The target is an OmpA/MotB family protein from Pseudomonadaceae.

Target sequence: DEMAKNLGLDALGKDIEVDISQKTVSFRLSSELLFESGQADLSPAGITALKPLLPVLEKNSQPILVQGHTDAEKIQNPRFPSNWELSSARAATVVRYLQANGVDGQRLRAVGFGDTHPLAGNESAEGRAKNRRVEVVLEAVANPPPQ

Starting minibinder sequence: DDDYDYFTVKFNGKDLKAYYPKDDDDNPMEAFPNDDDDNAVEARKKVDGDKTYYYVMIYNFDTQDVTSIKYEEDDDGNLIPLAIYSSDDDYEIQ

Modelled complex:
Amino acid sequence: DEMAKNLGLDALGKDIEVDISQKTVSFRLSSELLFESGQADLSPAGITALKPLLPVLEKNSQPILVQGHTDAEKIQNPRFPSNWELSSARAATVVRYLQANGVDGQRLRAVGFGDTHPLAGNESAEGRAKNRRVEVVLEAVANPPPQ
Amino acid sequence: DDDYDYFTVKFNGKDLKAYYPKDDDDNPMEAFPNDDDDNAVEARKKVDGDKTYYYVMIYNFDTQDVTSIKYEEDDDGNLIPLAIYSSDDDYEIQ
């Protein structure tokens, strides 16, 4: 509750799923919202969905890891030879957007996981949809002082 | 970053730094924002038996082209390209 208040999570729209743990806060966005199918450039809707995250990230200086994830289905776009390259390019594009909008580049890393880190089973369409995502992972401040 | 090392890829006349984690040979591809505004570069190291491989992805933000390279490290520490893919007809790697 105090961490959510300090980060301003109430201002996030419904397009960002938040997962809070003892060590990290993860912001999940669906790839279908952020990108066109099989592409790595941000759509206008994707930019709109990401904008509310900027003031949340501004509230501290902790490291940020942007993770790209796919489902287990083979890529149908000839530009990307595998899910690894697609997920990597997508994560890098989000990092570039954040940096261009004022996030300190020294905080930022991008990583592509391809299909190796599923949230749900790939056997169902619902599970595959959950797996097609970008996660922006913010490290929590260890032992923050009471203020 | 103290946890990362890098090597240089000459790509389309530019020196691009390919950062990879130093201490974990099964890490996923990772990238940092680079000094180069046009390209993202992600890399990882993979040890398979007594062979060491490096995988590099270069993504151009303007053209949306992808170039992917698999290197093998030889006994002298040189990186020898084993496989290259590119969506760009005019790429150059040295």

All structures and binding effects here are computed rather than measured, and may be mistaken.

Q: The binder's Met57 lies against the target's Glu85 and Ser88, Gln64 hydrogen-bonds to the target's Asp41, and Ala83 has no lasting contact. Would you keep M57F+Q64K+A83K or drop it?

A: Keep it; predicted binding improves, and this becomes the working design. Phe57 reaches the target's Trp84 and Ala89 as well, Lys64 forms a salt bridge with Asp41, and Lys83 stays uninvolved. Broader packing and charge pairing could both help, but their effects cannot be separated.

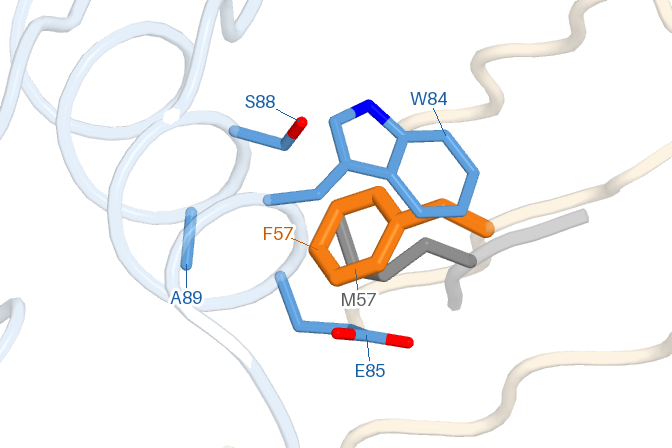
M57F beside the target's Trp84, Glu85, Ser88 and Ala89, with the old side chain gray, the new one orange and target residues blue. The close-ups each come from a single predicted structure, whose polar contacts are dashed; a bond that most other predictions lack is treated as absent in the text.

Q: The binder's Tyr55 rests against the target's Trp84. Would Y55R make the binder better?

A: Probably not; it looks far worse, with no reliable binding arrangement predicted. At this stage the design may depend on that aromatic contact, though there is no trustworthy structure to confirm it.

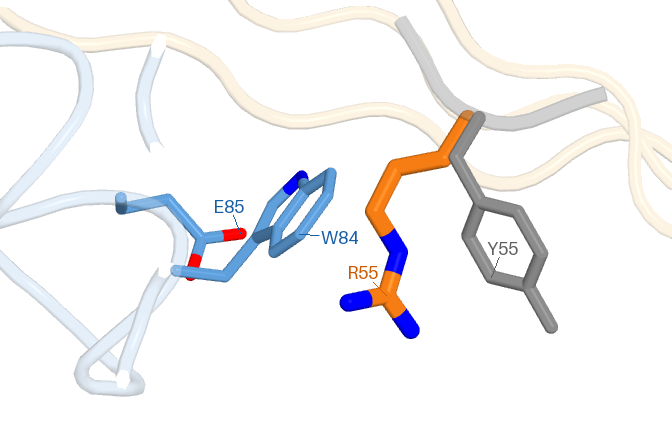
Y55R with the target's Trp84 and Glu85.

Q: Thr63, in a binder loop, only grazes the target's Arg79. What does T63Q do to affinity?

A: It lowers predicted affinity sharply, and the complex cannot be modelled with confidence. So faint a contact does not explain the loss. Threonine's short, branched side chain may help shape the binder's own loop.

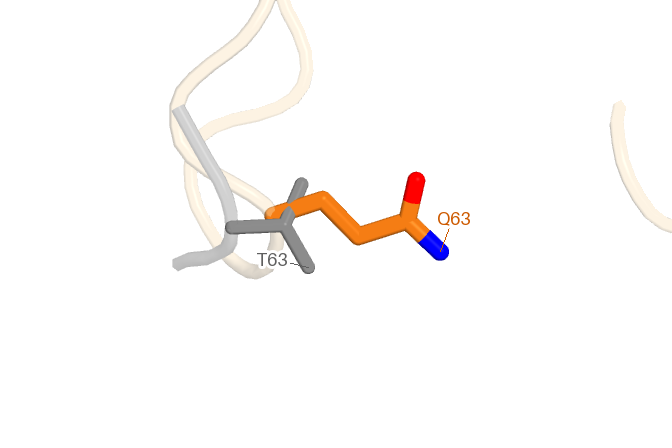
T63Q, with the variant laid onto the earlier design's pose and no target residue close enough to draw.

Q: The binder's Ala40 sits on a strand and just brushes the target's Ala92. What is the expected outcome of A40K?

A: Probably diminished binding. The binder docks differently, and Lys40 finds no consistent partner. A long, charged side chain may fit poorly where a methyl group sat near the target's helix.

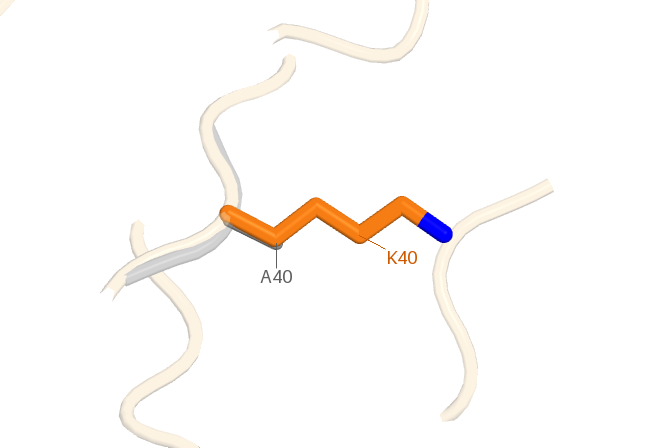
A40K, with the old binder laid onto the new pose and no target residue close enough to draw.

Q: The binder's Tyr85 lies against Arg79 and Pro81 in a target loop and hydrogen-bonds to the backbone of Pro78 and Arg79. Is Y85Q one to keep or drop?

A: Drop it; predicted binding suffers. Gln85 holds none of these contacts, and gains along the target's strand do not compensate. Glutamine can form hydrogen bonds, but this loop probably favors tyrosine's reach and flat ring.

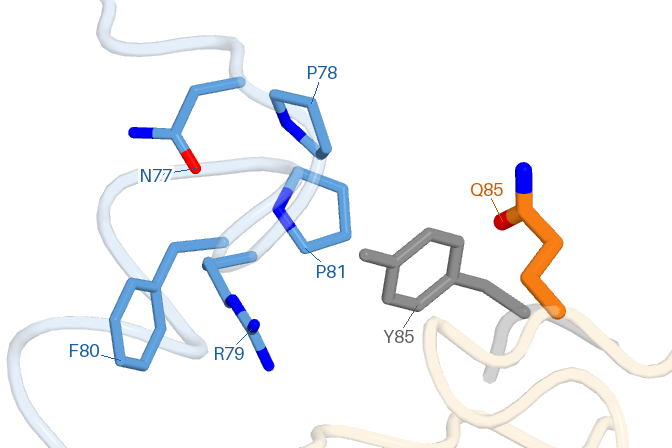
Y85Q beside the target loop from Asn77 to Pro81.

Q: The binder's Asn27 skims the target's Phe113, Tyr55 leans on the target's Trp84, and Ser86 has no lasting contact. Would N27P+Y55R+S86A improve the binder?

A: Probably not; it looks far worse, and no dependable complex emerges. Y55R alone already did this to the same working design, so we learn little about the other two mutations.

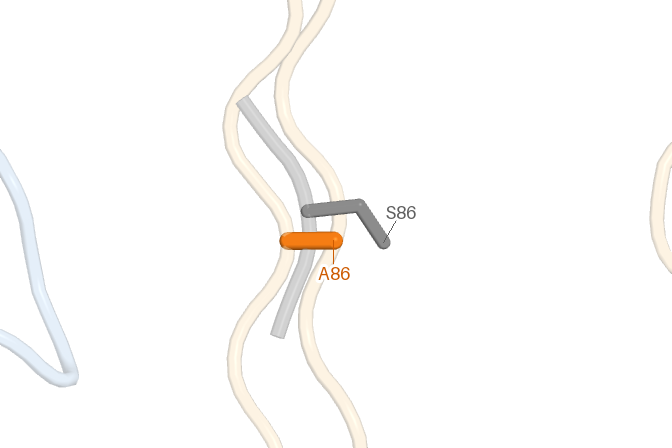
S86A, with no target residue close enough to draw.

Q: The binder's Glu30 lies against the target's Ala110, and their backbones share a hydrogen bond. How does E30K affect affinity?

A: Predicted affinity falls steeply, and the binder's placement becomes uncertain. Lysine could make the same backbone bond, so suspicion falls on the side chain. Reversing the charge near the target's Arg109 may introduce repulsion.

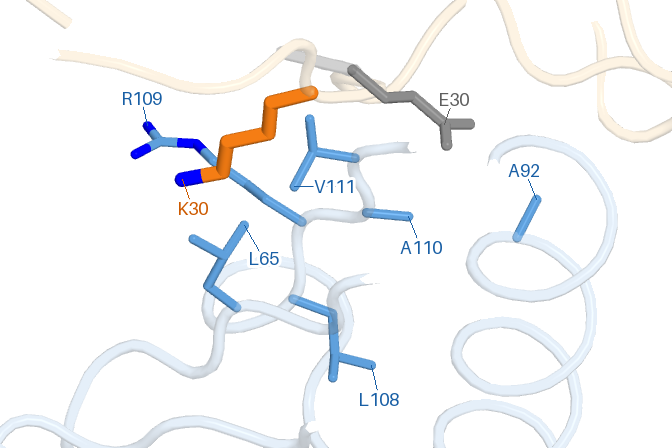
E30K near the target's Leu108, Arg109, Ala110 and Val111, with the variant laid onto the earlier design's pose.

Q: The binder's Glu42 hydrogen-bonds to the target's Trp84, Ser88 and Gly112 backbone, and touches Val111. What outcome would you expect from E42L?

A: Probably improved binding, and the mutation joins the working design. Leu42 simply packs against the target's Ser88, while the binder's Phe32 picks up the target's Arg109 and its Tyr59 picks up Phe80. Burying a carboxylate means stripping away water, which may have cost more than the hydrogen bonds repaid.

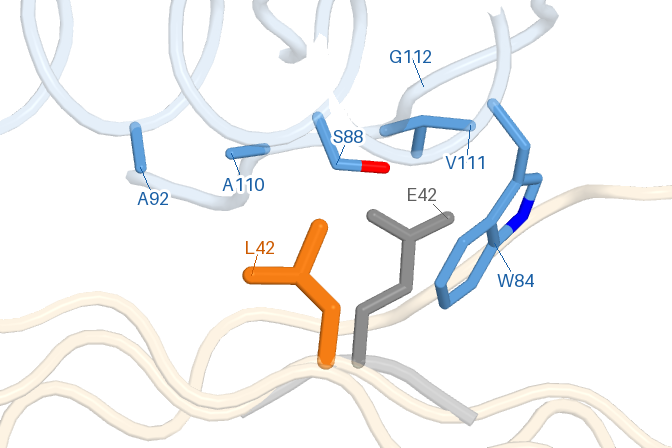
E42L among the target's Trp84, Ser88, Ala92, Ala110, Val111 and Gly112.

Q: The binder's Met29 now grazes the target's Val111, Arg44 has no regular partner, and Tyr85 holds the target's Pro78 to Pro81 loop. Would you keep M29W+R44K+Y85M or drop it?

A: Drop it; modelled binding weakens. Trp29 meets the target's Trp84 and makes a backbone hydrogen bond with Gly112, and Lys44 brushes Trp84, but Met85 lets go of the loop. Given the result with Y85Q, losing tyrosine is a likely cause, though this candidate does not isolate it.

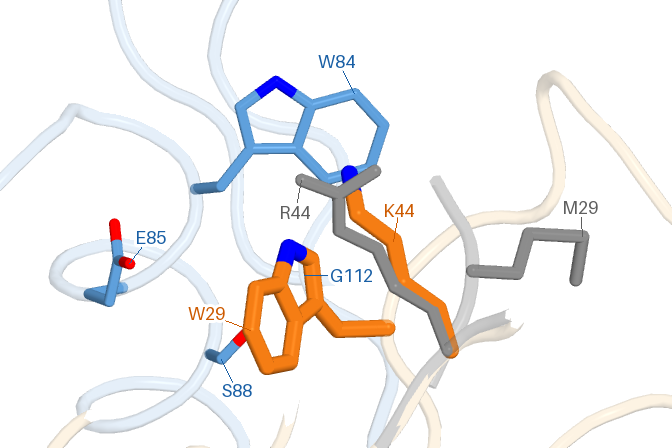
M29W and R44K near the target's Trp84, Glu85, Ser88 and Gly112, with the old binder laid onto the new pose.

Q: The binder's Arg44, on a strand, has no persistent hold on the target. Would R44M alone make the binder better?

A: Probably not; it looks unchanged, so Arg44 stays. Met44 finds no stable contact either, which suggests that the interface depends little on the charge here.

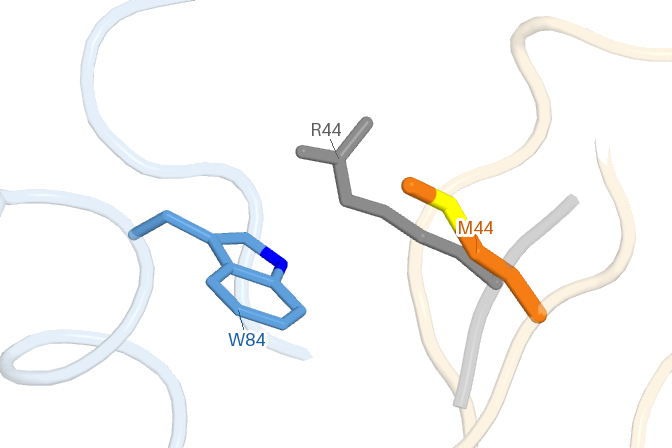
R44M with the target's Trp84.

Q: The binder's Tyr59 packs against the target's Phe80 and Ala89. What does Y59S do to affinity?

A: It greatly lowers predicted affinity. Ser59 holds neither residue, the binder's Val66 loses Phe80, and its Asp65 and Ser87 lose their bonds to the target's Arg79. The large ring probably fills a hydrophobic space and steadies the contacts around it.

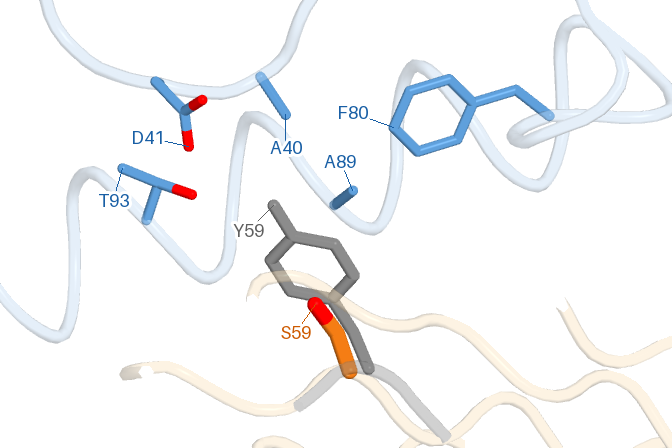
Y59S with the target's Ala40, Asp41, Phe80, Ala89 and Thr93.

Q: Pro28, in a binder loop, sits against the target's Phe113. What is the expected outcome of P28G?

A: Probably improved binding, and Gly28 is carried forward. It only skims the target's Trp84 and Val111 to Phe113, but the binder's Pro33 gains contact with the target's Gln99, and its Val66 with Glu85. Replacing rigid proline with flexible glycine may let the adjoining strand settle more comfortably against the target.

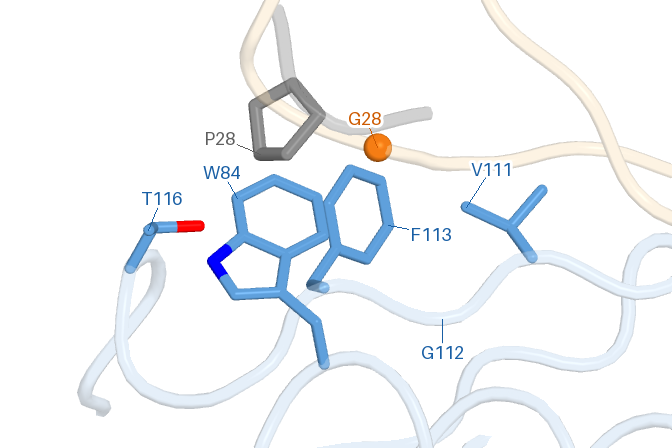
P28G near the target's Trp84, Val111, Gly112, Phe113 and Thr116.

Q: The binder's Tyr59 still bridges the target's Phe80 and Ala89. Would you keep Y59I or drop it?

A: Drop it; predicted binding suffers. Ile59 retains Ala89 but misses Phe80, and although the binder's Phe57 takes up that contact, several others lapse. The penalty is milder than with serine, suggesting that hydrophobic bulk does part of the job and the longer aromatic side chain does it better.

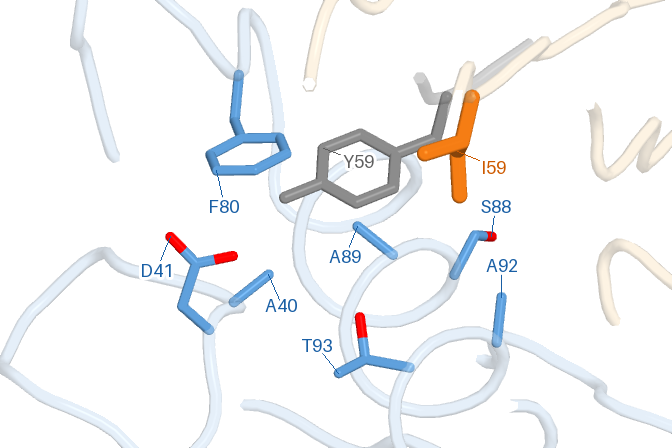
Y59I with target residues including Phe80, Ser88, Ala89 and Ala92.

Q: The binder's Tyr4 and Phe32 both lie against the target's Arg109, with Tyr4 also hydrogen-bonding to it, while Met29 now touches the target's Trp84. Would Y4E+M29F+F32Q be an improvement?

A: Probably not; it looks worse. Phe29 preserves methionine's contacts, including a backbone bond to the target's Gly112, but Glu4 loses Arg109 and Gln32 hardly reaches it. Aromatic rings pack well against arginine, so removing both may be the cause, although no single mutation can be blamed.

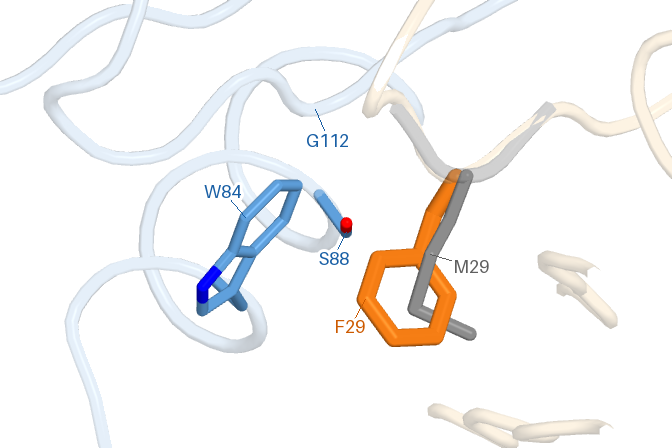
M29F with the target's Trp84, Ser88 and Gly112.

Q: The binder's Ala31 pairs its backbone with the target's Ala110, Asp65 forms a salt bridge with the target's Arg79, and Ser68 hydrogen-bonds to the target's Glu85. How does A31E+D65E+S68Y affect affinity?

A: Predicted affinity drops a long way. Glu31 keeps the backbone bond, but Glu65 loses the salt bridge despite its unchanged charge, and Tyr68 touches Glu85 without hydrogen-bonding. All three side chains grow, so crowding or poor geometry is plausible, but their shares are unknown.

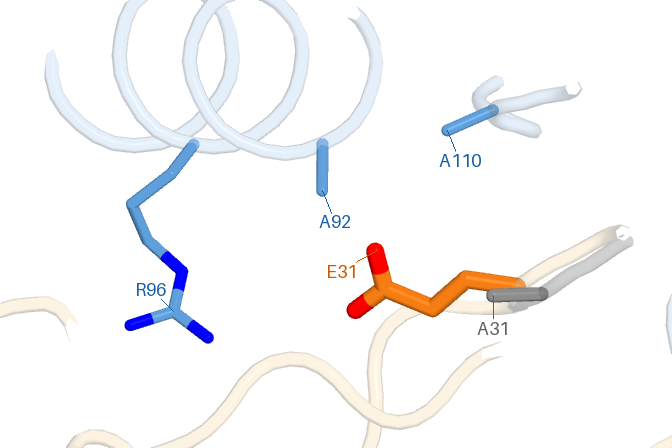
A31E with the target's Ala92, Arg96 and Ala110.

Q: Leu42, on a binder strand, rests against the target's Ser88. What would you expect from L42P?

A: Probably much diminished binding. Pro42 loses that contact, and the binder's Tyr4 and Glu30 come away from the target's Arg109 and Val111, respectively. Proline lacks a backbone amide hydrogen and suits strands poorly, so it may distort the sheet that presents these residues.

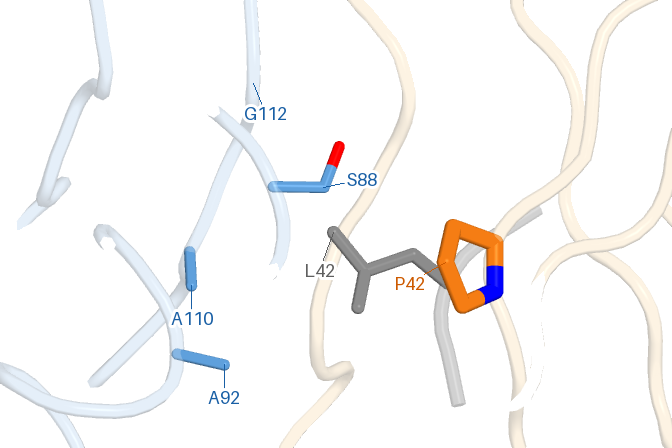
L42P with the target's Ser88, Ala92, Ala110 and Gly112.

Q: In the present working design, the binder's Tyr55 has no sustained contact with the target. Would you keep Y55R here or drop it?

A: Either way; predicted binding hardly shifts, and Tyr55 stays. Arg55 makes no lasting contact either. This mutation looked very damaging when the tyrosine touched the target's Trp84, before E42L and P28G, so its cost appears to depend on the surrounding design.

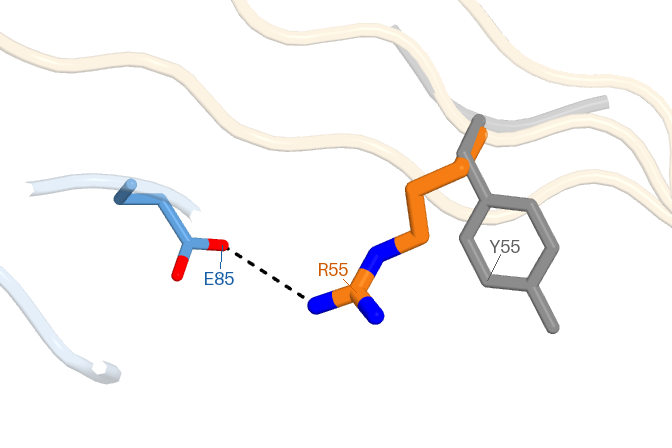
Y55R with the target's Glu85.

Q: Asp2, in the binder's N-terminal loop, has no regular contact with the target. Would D2S make the binder better?

A: Probably, yes, and it enters the working design. Ser2 hydrogen-bonds to the backbone of the target's Pro144 and touches Pro146. The binder's Asp3 and Tyr4 now reach the target's Asn143, and its Tyr6 reaches Pro146. A small, neutral hydroxyl probably suits this proline-rich tail better than a carboxylate, which cannot donate a hydrogen bond to a backbone carbonyl.

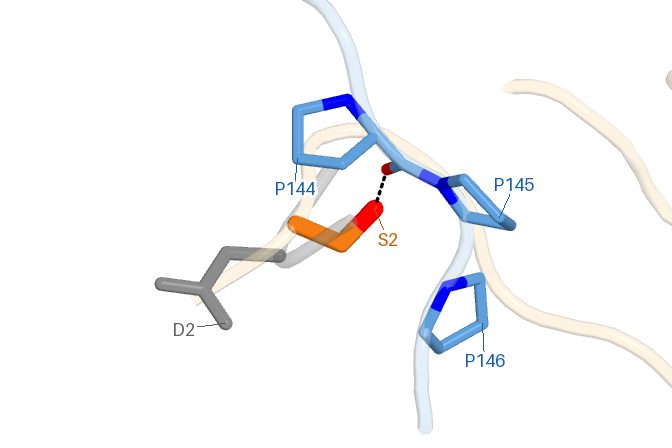
D2S beside the target's Pro144, Pro145 and Pro146.

The best design overall carries D2S+P28G+E42L+M57F+Q64K+A83K. It is predicted to bind far better than the starting design, with a confidently modelled interface.

Final sequence: DSDYDYFTVKFNGKDLKAYYPKDDDDNGMEAFPNDDDDNAVLARKKVDGDKTYYYVFIYNFDTKDVTSIKYEEDDDGNLIPLKIYSSDDDYEIQ

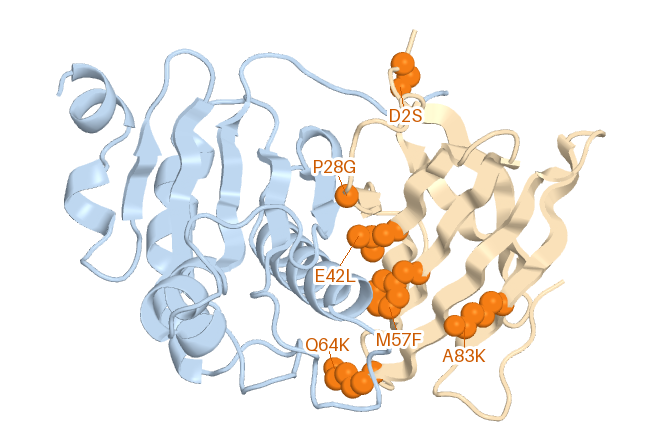
The whole final complex, with the target pale blue, the binder pale orange and side chains that differ from the start shown as orange spheres.

So what does this target want from a binder? Along its exposed strand, the predictions favor backbone pairing, from binder Met29 to Gly112 and from binder Ala31 to Ala110, with flexible glycine just before them at position 28. The target's Arg109 is best met by the binder's aromatic Tyr4 and Phe32, and by acidic Glu30, which forms a salt bridge with it in the final model.

Across the target's helix from Trp84 to Arg96, the predictions favor hydrophobic side chains: the binder's Leu42, Phe57, Phe61 and especially Tyr59, which also reaches the target's Phe80. At the target's Pro78 to Pro81 loop, they favor tyrosine at binder position 85. The best design also pairs its Asp65, Lys64 and Ser68 with the target's Arg79, Asp41 and Glu85, respectively, though these pairs are never tested singly. A small hydroxyl at binder position 2 appears to recruit the target's proline-rich tail.

The predictions argue against lysine at binder positions 30 and 40, proline at 42, glutamine at 63, and giving up the rings at 59 and 85. They favor a well-fitted hydrophobic side chain over a buried charge at 42, even at the price of hydrogen bonds.